Side-chain preferences of a nanobody against Steinernema dynein light chain

A helical lysine stood out in the site on Steinernema dynein light chain, the target of this study: it met the starting nanobody through several hydrogen bonds and lay against a phenylalanine ring. All structures and binding outcomes described here were predicted by computer rather than measured.

Target sequence: MTVSSPKNKYSLDATELRPMIQKCSMPPEMRDYAVKMSSTFIQRQMTDDDVARELRSAFDQKFGRGWNVIVGRDFGEFVSHFRQRYIFFYVGRSAIVIYKCPS

Starting nanobody: QVQLVESGGGVVQPGRSLRLSCAASGSTDNIFGMGWYRQAPGKQRELVASIYVHSGKTNYADSVKGRFTISRDNSKNTMYLQMNSLKPEDTAVYYCYANALIFGDGLGGTSYKYWGQGTQVTVSS

Computed backbone of the complex, before any changes:
Amino acid sequence: MTVSSPKNKYSLDATELRPMIQKCSMPPEMRDYAVKMSSTFIQRQMTDDDVARELRSAFDQKFGRGWNVIVGRDFGEFVSHFRQRYIFFYVGRSAIVIYKCPS
Amino acid sequence: QVQLVESGGGVVQPGRSLRLSCAASGSTDNIFGMGWYRQAPGKQRELVASIYVHSGKTNYADSVKGRFTISRDNSKNTMYLQMNSLKPEDTAVYYCYANALIFGDGLGGTSYKYWGQGTQVTVSS
């Protein structure tokens, strides 16, 4: 009989959701960090609010203060112009925007 | 690699308090979440409390809300579980865990969960 072991104790998730970048002005390191964290959080089924809070705090800590994060499924975006500090992407059904306002 | 060492377990009477500690060492920079599970004999392991590393957001099982408090000292990479008003039903082995990001294998949602060895908490009269 084909009884599978319990998933995810110490295993990688081979069925991970692939990110779909829509717009990005971020440098490669910053972009990859945003996408990797978000993909991990969504796969771990964190709520939209928890994803947004953790991402914003992580970005403030790593890249300086002033970051904003929006997480949702069906929203239009109309954000202020932000040079090189903006990304919009999907992980599954989750739409994620990370951006920094000028100080 | 992350190593987790629990301490603070013991035998106490009902209504008393214990504080568990979980010290994290090794490659801790990629940890984004930590918490405690417990397992009583013959039962499944259950989540007790968790904390997100960057935001500090906490979550609790209903059975411990108002009695247990999870916290974290970023400077020492140490997580605590303050357990007040202990009941016999809290008797279990308590395991700390840490979730860490894995880089270098693509941009998908890859993470790893590390476990401590467990510390026994026994609440009996």

Residues are numbered sequentially along each chain, without an antibody scheme. The lysine, target K36, was engaged by the binder's CDR3. Binder F32, in CDR1, rested on target T40, F41 and R44, while CDR2 covered the helix bearing target D50 and E54. Each variant was made from the current lead, initially the starting nanobody, and compared with it.

(1) K57->D replaced a CDR2 lysine that formed a salt bridge with target D50. The binder was predicted to hold the target far more loosely than the current lead did, and no reliable bound arrangement emerged. Reversing the charge presumably turned an attraction into a repulsion between carboxylates.

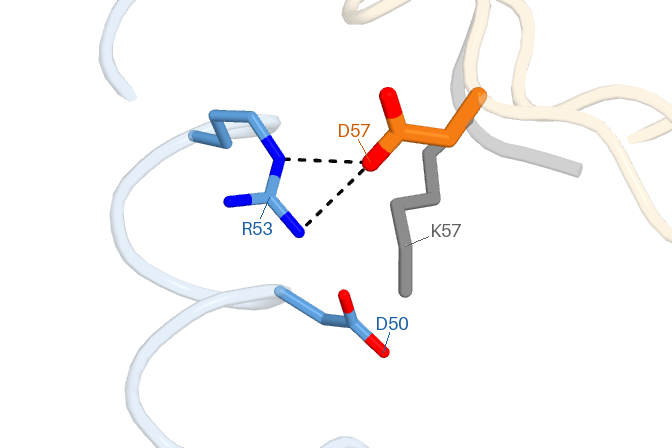
K57->D near target D50 and R53, with the old side chain gray, the new one orange and target residues blue. Dashes in these pictures mark polar contacts in a single prediction; the discussion ignores those that don't recur across predictions.

(2) L107->G + Y114->H altered CDR3, where L107 lay against target D32 and V35 and made a backbone hydrogen bond to S39; Y114 had no consistent contact. The predicted result was a loss of binding. G107 only grazed target K36, and H114 remained uninvolved. Lost leucine packing was the likelier cause, though neither mutation was isolated.

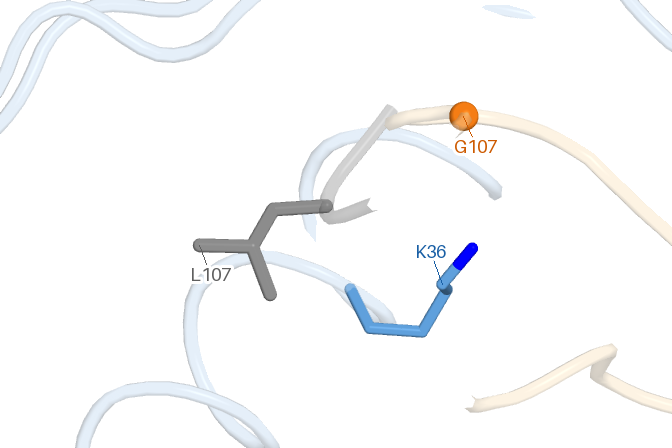
L107->G near target K36, with the old binder superimposed on the new pose.

(3) L107->F + G109->Y changed the same leucine and a CDR3 glycine that brushed target S39, T40 and Q43. In short, the prediction was much worse binding, without a dependable pose. Two aromatic rings may have crowded a loop running close to the helix, but their effects could not be separated.

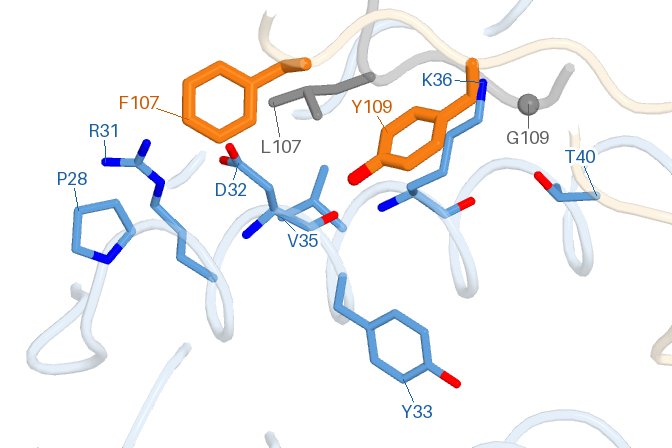
L107->F + G109->Y on the earlier pose, with target residues including D32, V35, K36 and T40.

(4) S55->G + F103->Y involved both loops. In CDR2, S55 touched target R53 and hydrogen-bonded to E54 through side chain and backbone; in CDR3, F103 rested on target Y33 and K36. The computed effect on binding was strongly negative, and the complex could not be placed with confidence. Either the hydroxyl lost at 55 or the one added at 103 could have been responsible.

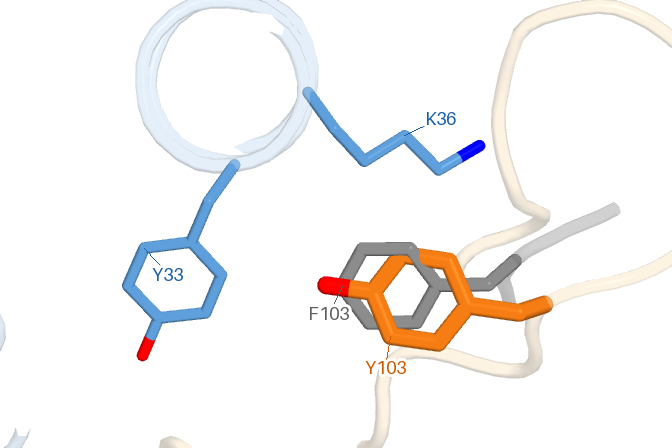
F103->Y on the earlier pose, beside target Y33 and K36.

(5) L101->M + G108->V changed a CDR3 leucine lying on target M37 and T40, and a glycine whose backbone bonded to K36. Per the model, the pair probably raised affinity, and this variant became the current lead. M101 kept the leucine's partners, while V108 reached target L17 and R18. Binder L107 gained target P19, G109 made a backbone bond to S39, and G104 replaced I102 as a backbone partner of K36. The added nonpolar contact plausibly helped, although neither mutation could be credited alone.

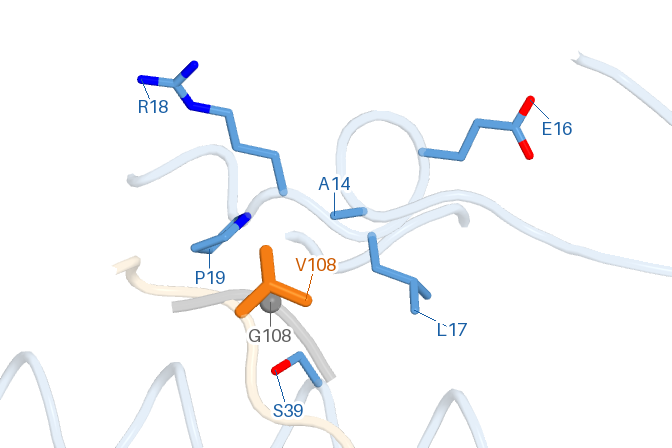
G108->V among target residues including L17, R18, P19 and S39.

(6) N59->K + G109->R replaced a CDR2 asparagine at the fringe of target D50 and the glycine now bonded to target S39. The modelled binder gripped far more weakly than the current lead and found no convincing pose. As in variant 3, a large residue at 109 may have disturbed the backbone's approach, but again a second mutation was present.

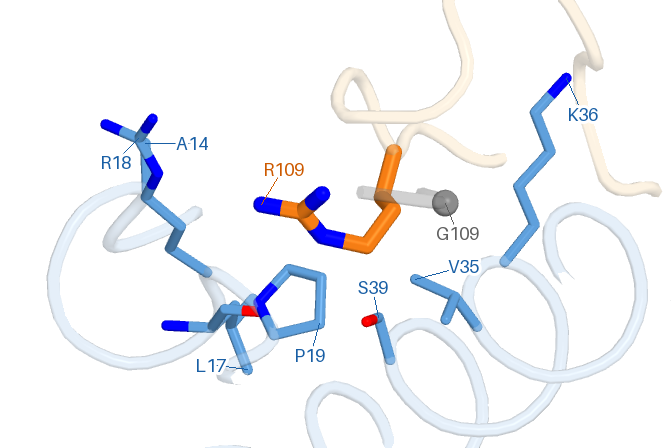
G109->R near target residues including V35, K36 and S39.

(7) L107->R exchanged the leucine that now contacted target P19, D32 and V35. This substitution was expected to cost binding. The arginine retained P19 and V35 but lost D32, forming no salt bridge with it, while binder F103 picked up target Y33. The proline and valine probably suited a compact hydrophobic partner better than a long, charged one.

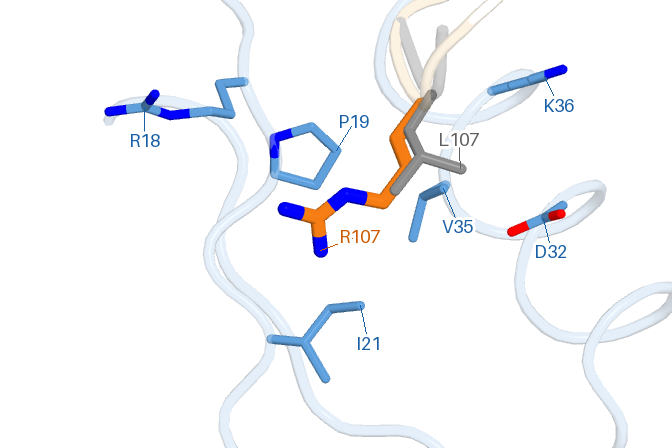
L107->R amid target residues including P19, D32 and V35.

(8) Y52->F removed the hydroxyl from a CDR2 ring lying over target M46, D50 and E54. The forecast was essentially no change in binding, so the tyrosine stayed. Phenylalanine kept all three partners, suggesting that the ring mattered more than its hydroxyl.

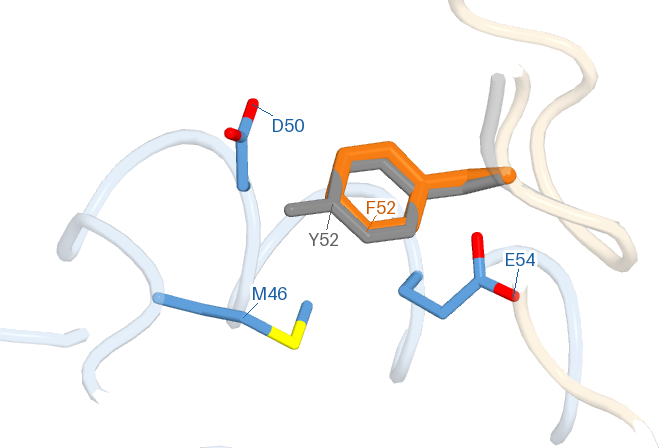
Y52->F beside target M46, D50 and E54.

(9) N99->V + F103->N changed CDR3 residues resting on target R44 and K36, respectively. The predicted effect on binding was neutral, and neither was kept. V99 still touched R44, but N103 had no lasting contact. Binder G104 and G106 lost their backbone bonds to K36 and F32 lost R44, while Y52 gained a hydrogen bond to target D50. The contacts did not readily explain why these losses were tolerated.

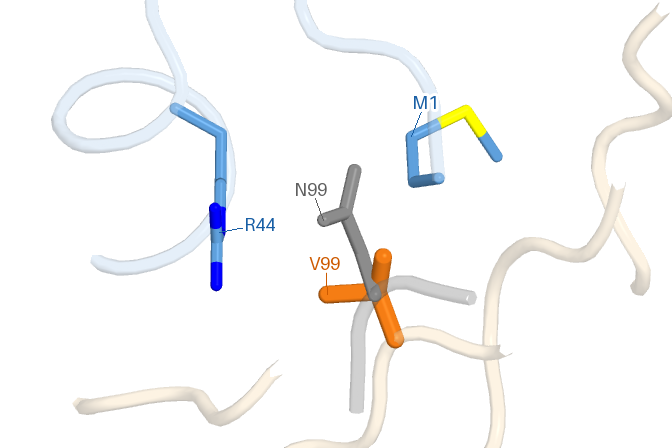
N99->V with target M1 and R44.

(10) F103->Y, on its own, added a hydroxyl to the ring against target K36. According to the model, affinity probably fell sharply, and no trustworthy pose remained. This mutation might therefore have sufficed to explain variant 4. Since the smaller, polar asparagine had been tolerated in variant 9, the difficulty was more plausibly the ring's extra length than polarity itself.

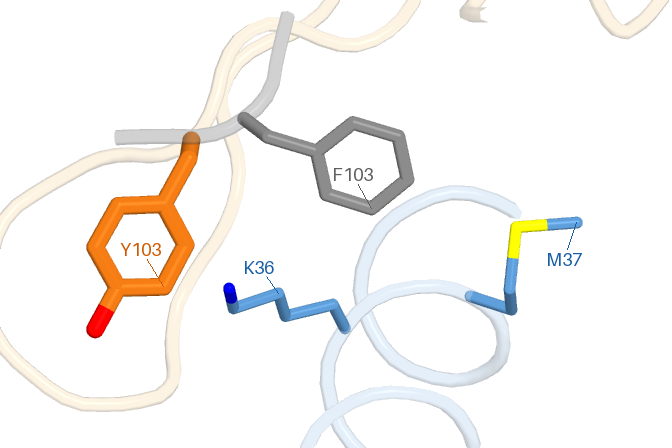
F103->Y next to target K36 and M37.

(11) S55->V + T110->L replaced the serine bonded to target E54 and a CDR3 threonine that skimmed target T40 and Q43. The binder's predicted hold was far looser than that of the current lead, with no settled pose. Valine could not supply the serine's side-chain hydrogen bond, though the bulkier leucine may also have interfered.

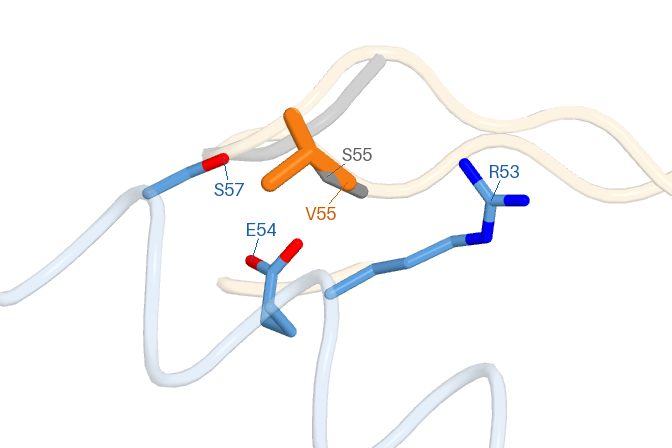
S55->V on the earlier pose, near target R53, E54 and S57.

(12) S55->D + N59->H changed that serine again, along with the asparagine bordering target D50. The calculation pointed to a large loss of binding and gave no credible complex. Aspartate would have set a negative charge beside target E54. Every replacement of S55 had fared badly, consistent with a need for its hydroxyl, but each had come with another mutation.

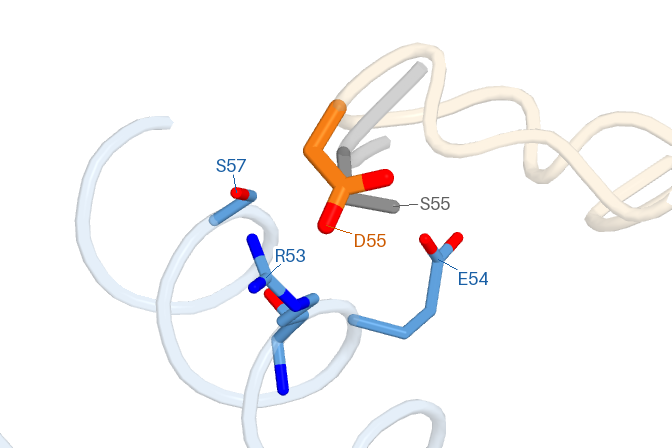
S55->D on the earlier pose, near target R53, E54 and S57.

(13) T110->S + K113->E altered the threonine near target T40 and Q43 and a CDR3 lysine lying against the like-charged target R44. The verdict was likely better binding, and the variant became the current lead. S110 made a backbone hydrogen bond to T40 and binder G109 made one to Q43, while F103 touched Y33 and S111 lost a bond to R44. E113 only grazed that arginine. Relief of repulsion and a closer-fitting backbone were both plausible contributors.

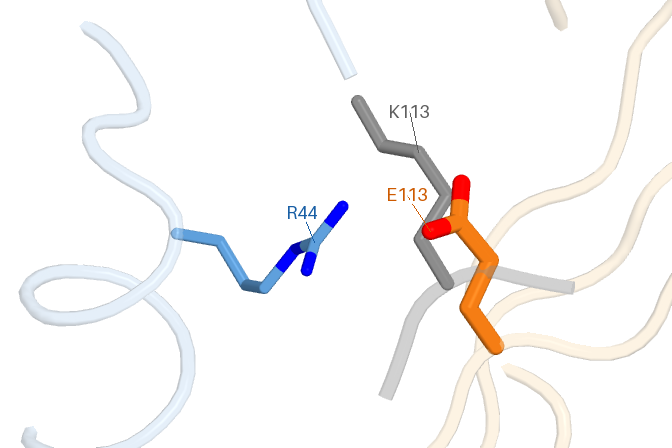
K113->E beside target R44.

(14) Y52->G removed a ring that by now touched target M1, M46, D50 and E54 and hydrogen-bonded to D50. The modelled effect on binding was heavily negative, leaving the binding mode uncertain. Given the tolerance of phenylalanine, lost ring packing was the probable reason.

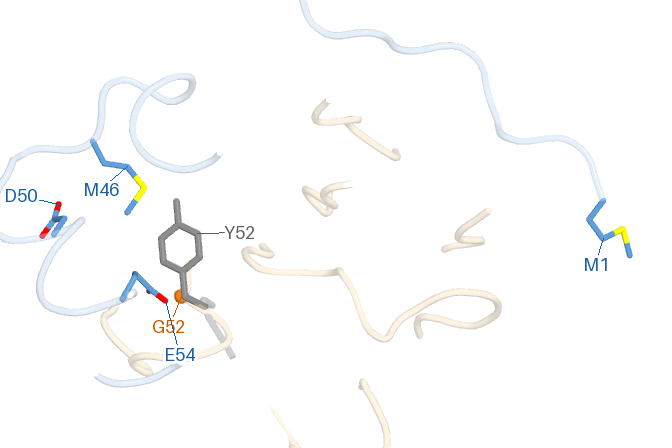
Y52->G with target M1, M46, D50 and E54.

(15) Y52->W enlarged the ring at the same site. The model suggested that affinity was little altered, and the mutation was not adopted. W52 retained target M46 and D50, including the hydrogen bond, but lost M1 and E54. Binder H54 moved its side-chain bond from target Q61 to E54 while lying against Q61, and F103 gained M37. Position 52 appeared to accept aromatic rings of different sizes.

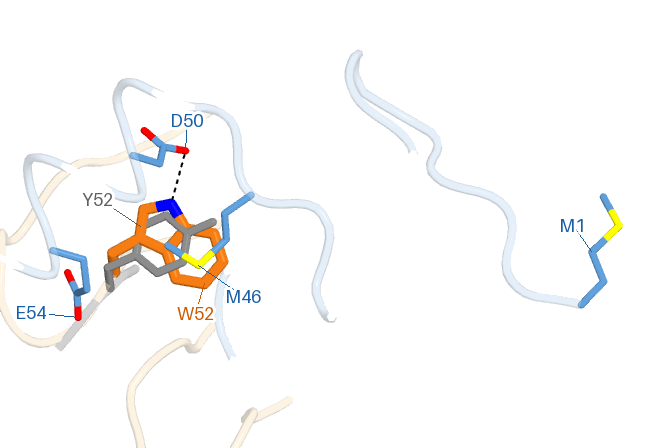
Y52->W with target M1, M46, D50 and E54.

(16) H54->F replaced a CDR2 histidine that lay against target E54, S57 and A58, with backbone bonds to E54 and Q61 and a side-chain bond to Q61. The binder was predicted to hold on more tightly, making this the current lead. F54 kept both backbone bonds, stayed on S57 and A58, and reached target M37 and F41. Covering these hydrophobic residues apparently outweighed the lost side-chain bond and a new proximity between binder K57 and the like-charged target R53.

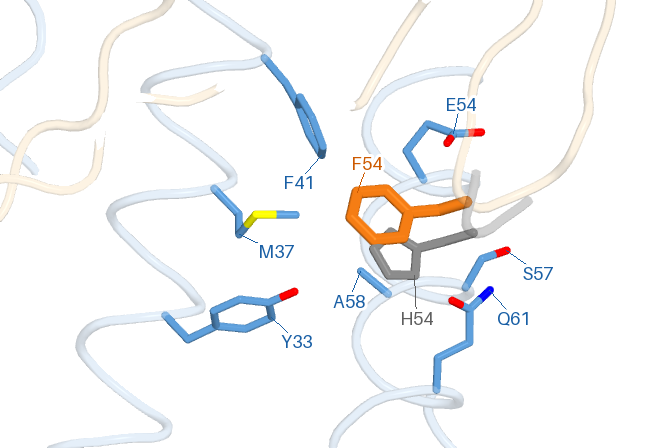
H54->F among target residues including M37, F41, S57, A58 and Q61.

(17) N99->R replaced an asparagine now only lightly in contact with target R44. No appreciable change in binding was predicted, and the current lead stood. R99 lay against R44 despite their shared charge, and binder F54 lost target F41. Added packing may have offset repulsion, but the contacts did not settle this.

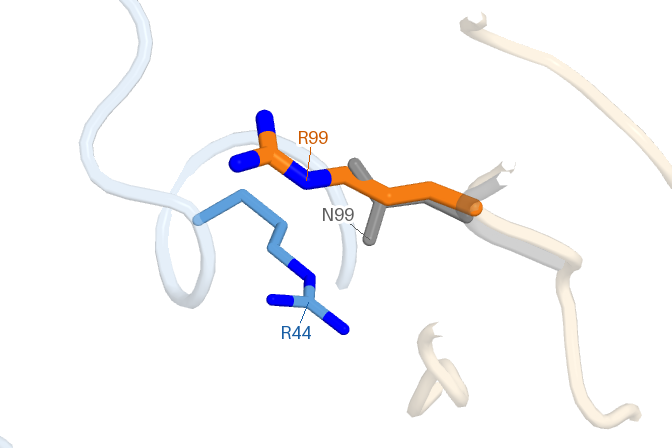
N99->R beside target R44.

(18) Y52->R + G104->Q replaced the tyrosine over target M46, D50 and E54 and the CDR3 glycine whose backbone bonded to K36. The outlook was for much worse binding. R52 formed a salt bridge with D50 and still touched E54, but lost M46, while Q104 made no consistent contact. The new ion pair seemingly could not compensate for losing the ring, the backbone bond, or both.

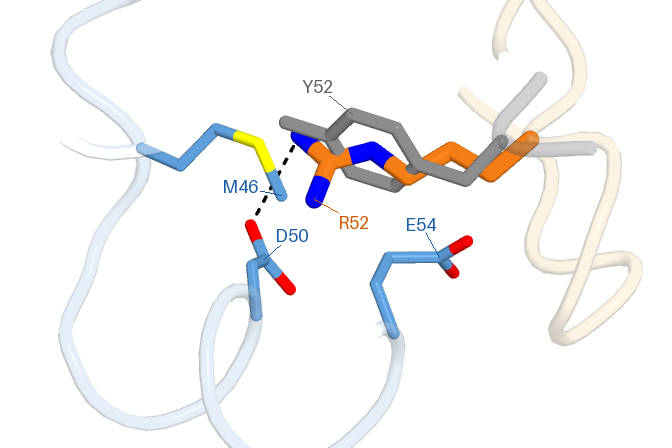
Y52->R near target M46, D50 and E54.

The best design overall was variant 16, carrying H54->F + L101->M + G108->V + T110->S + K113->E. It was predicted to bind far better than the starting nanobody, with a confidently modelled interface in which binder E113 formed a salt bridge with target R44.

Final nanobody: QVQLVESGGGVVQPGRSLRLSCAASGSTDNIFGMGWYRQAPGKQRELVASIYVFSGKTNYADSVKGRFTISRDNSKNTMYLQMNSLKPEDTAVYYCYANAMIFGDGLVGSSYEYWGQGTQVTVSS

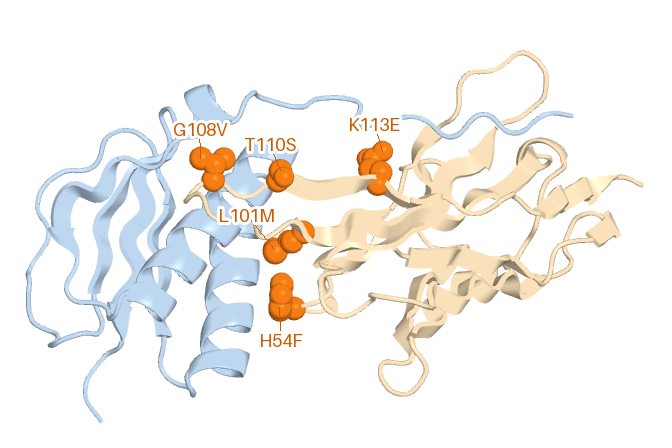
The final complex, with the target pale blue, the binder pale orange and side chains differing from the start as orange spheres.

In CDR2, the predictions favored an aromatic ring at 52 over target M46 and D50, phenylalanine at 54 reaching M37 and F41, serine at 55 bonded to E54, and lysine at 57 paired with D50. Binder F32 of CDR1 also covered the target's central helix, but was never varied.

In CDR3, they favored leucine at 107 against target P19 and V35. On the evidence of paired mutations, they also favored methionine at 101 on M37, T40 and F41, valine at 108 on L17 and R18, and glutamate at 113 opposite R44. Small residues at 104, 106, 109 and 110 accompanied backbone bonds to target K36, S39 and T40, while position 99 was comparatively tolerant. The clearest changes to avoid, in these predictions, were aspartate at 57, glycine at 52, tyrosine at 103 and arginine at 107. Replacing S55 or placing a bulky residue at 109 was also disfavored, though only ever alongside another mutation.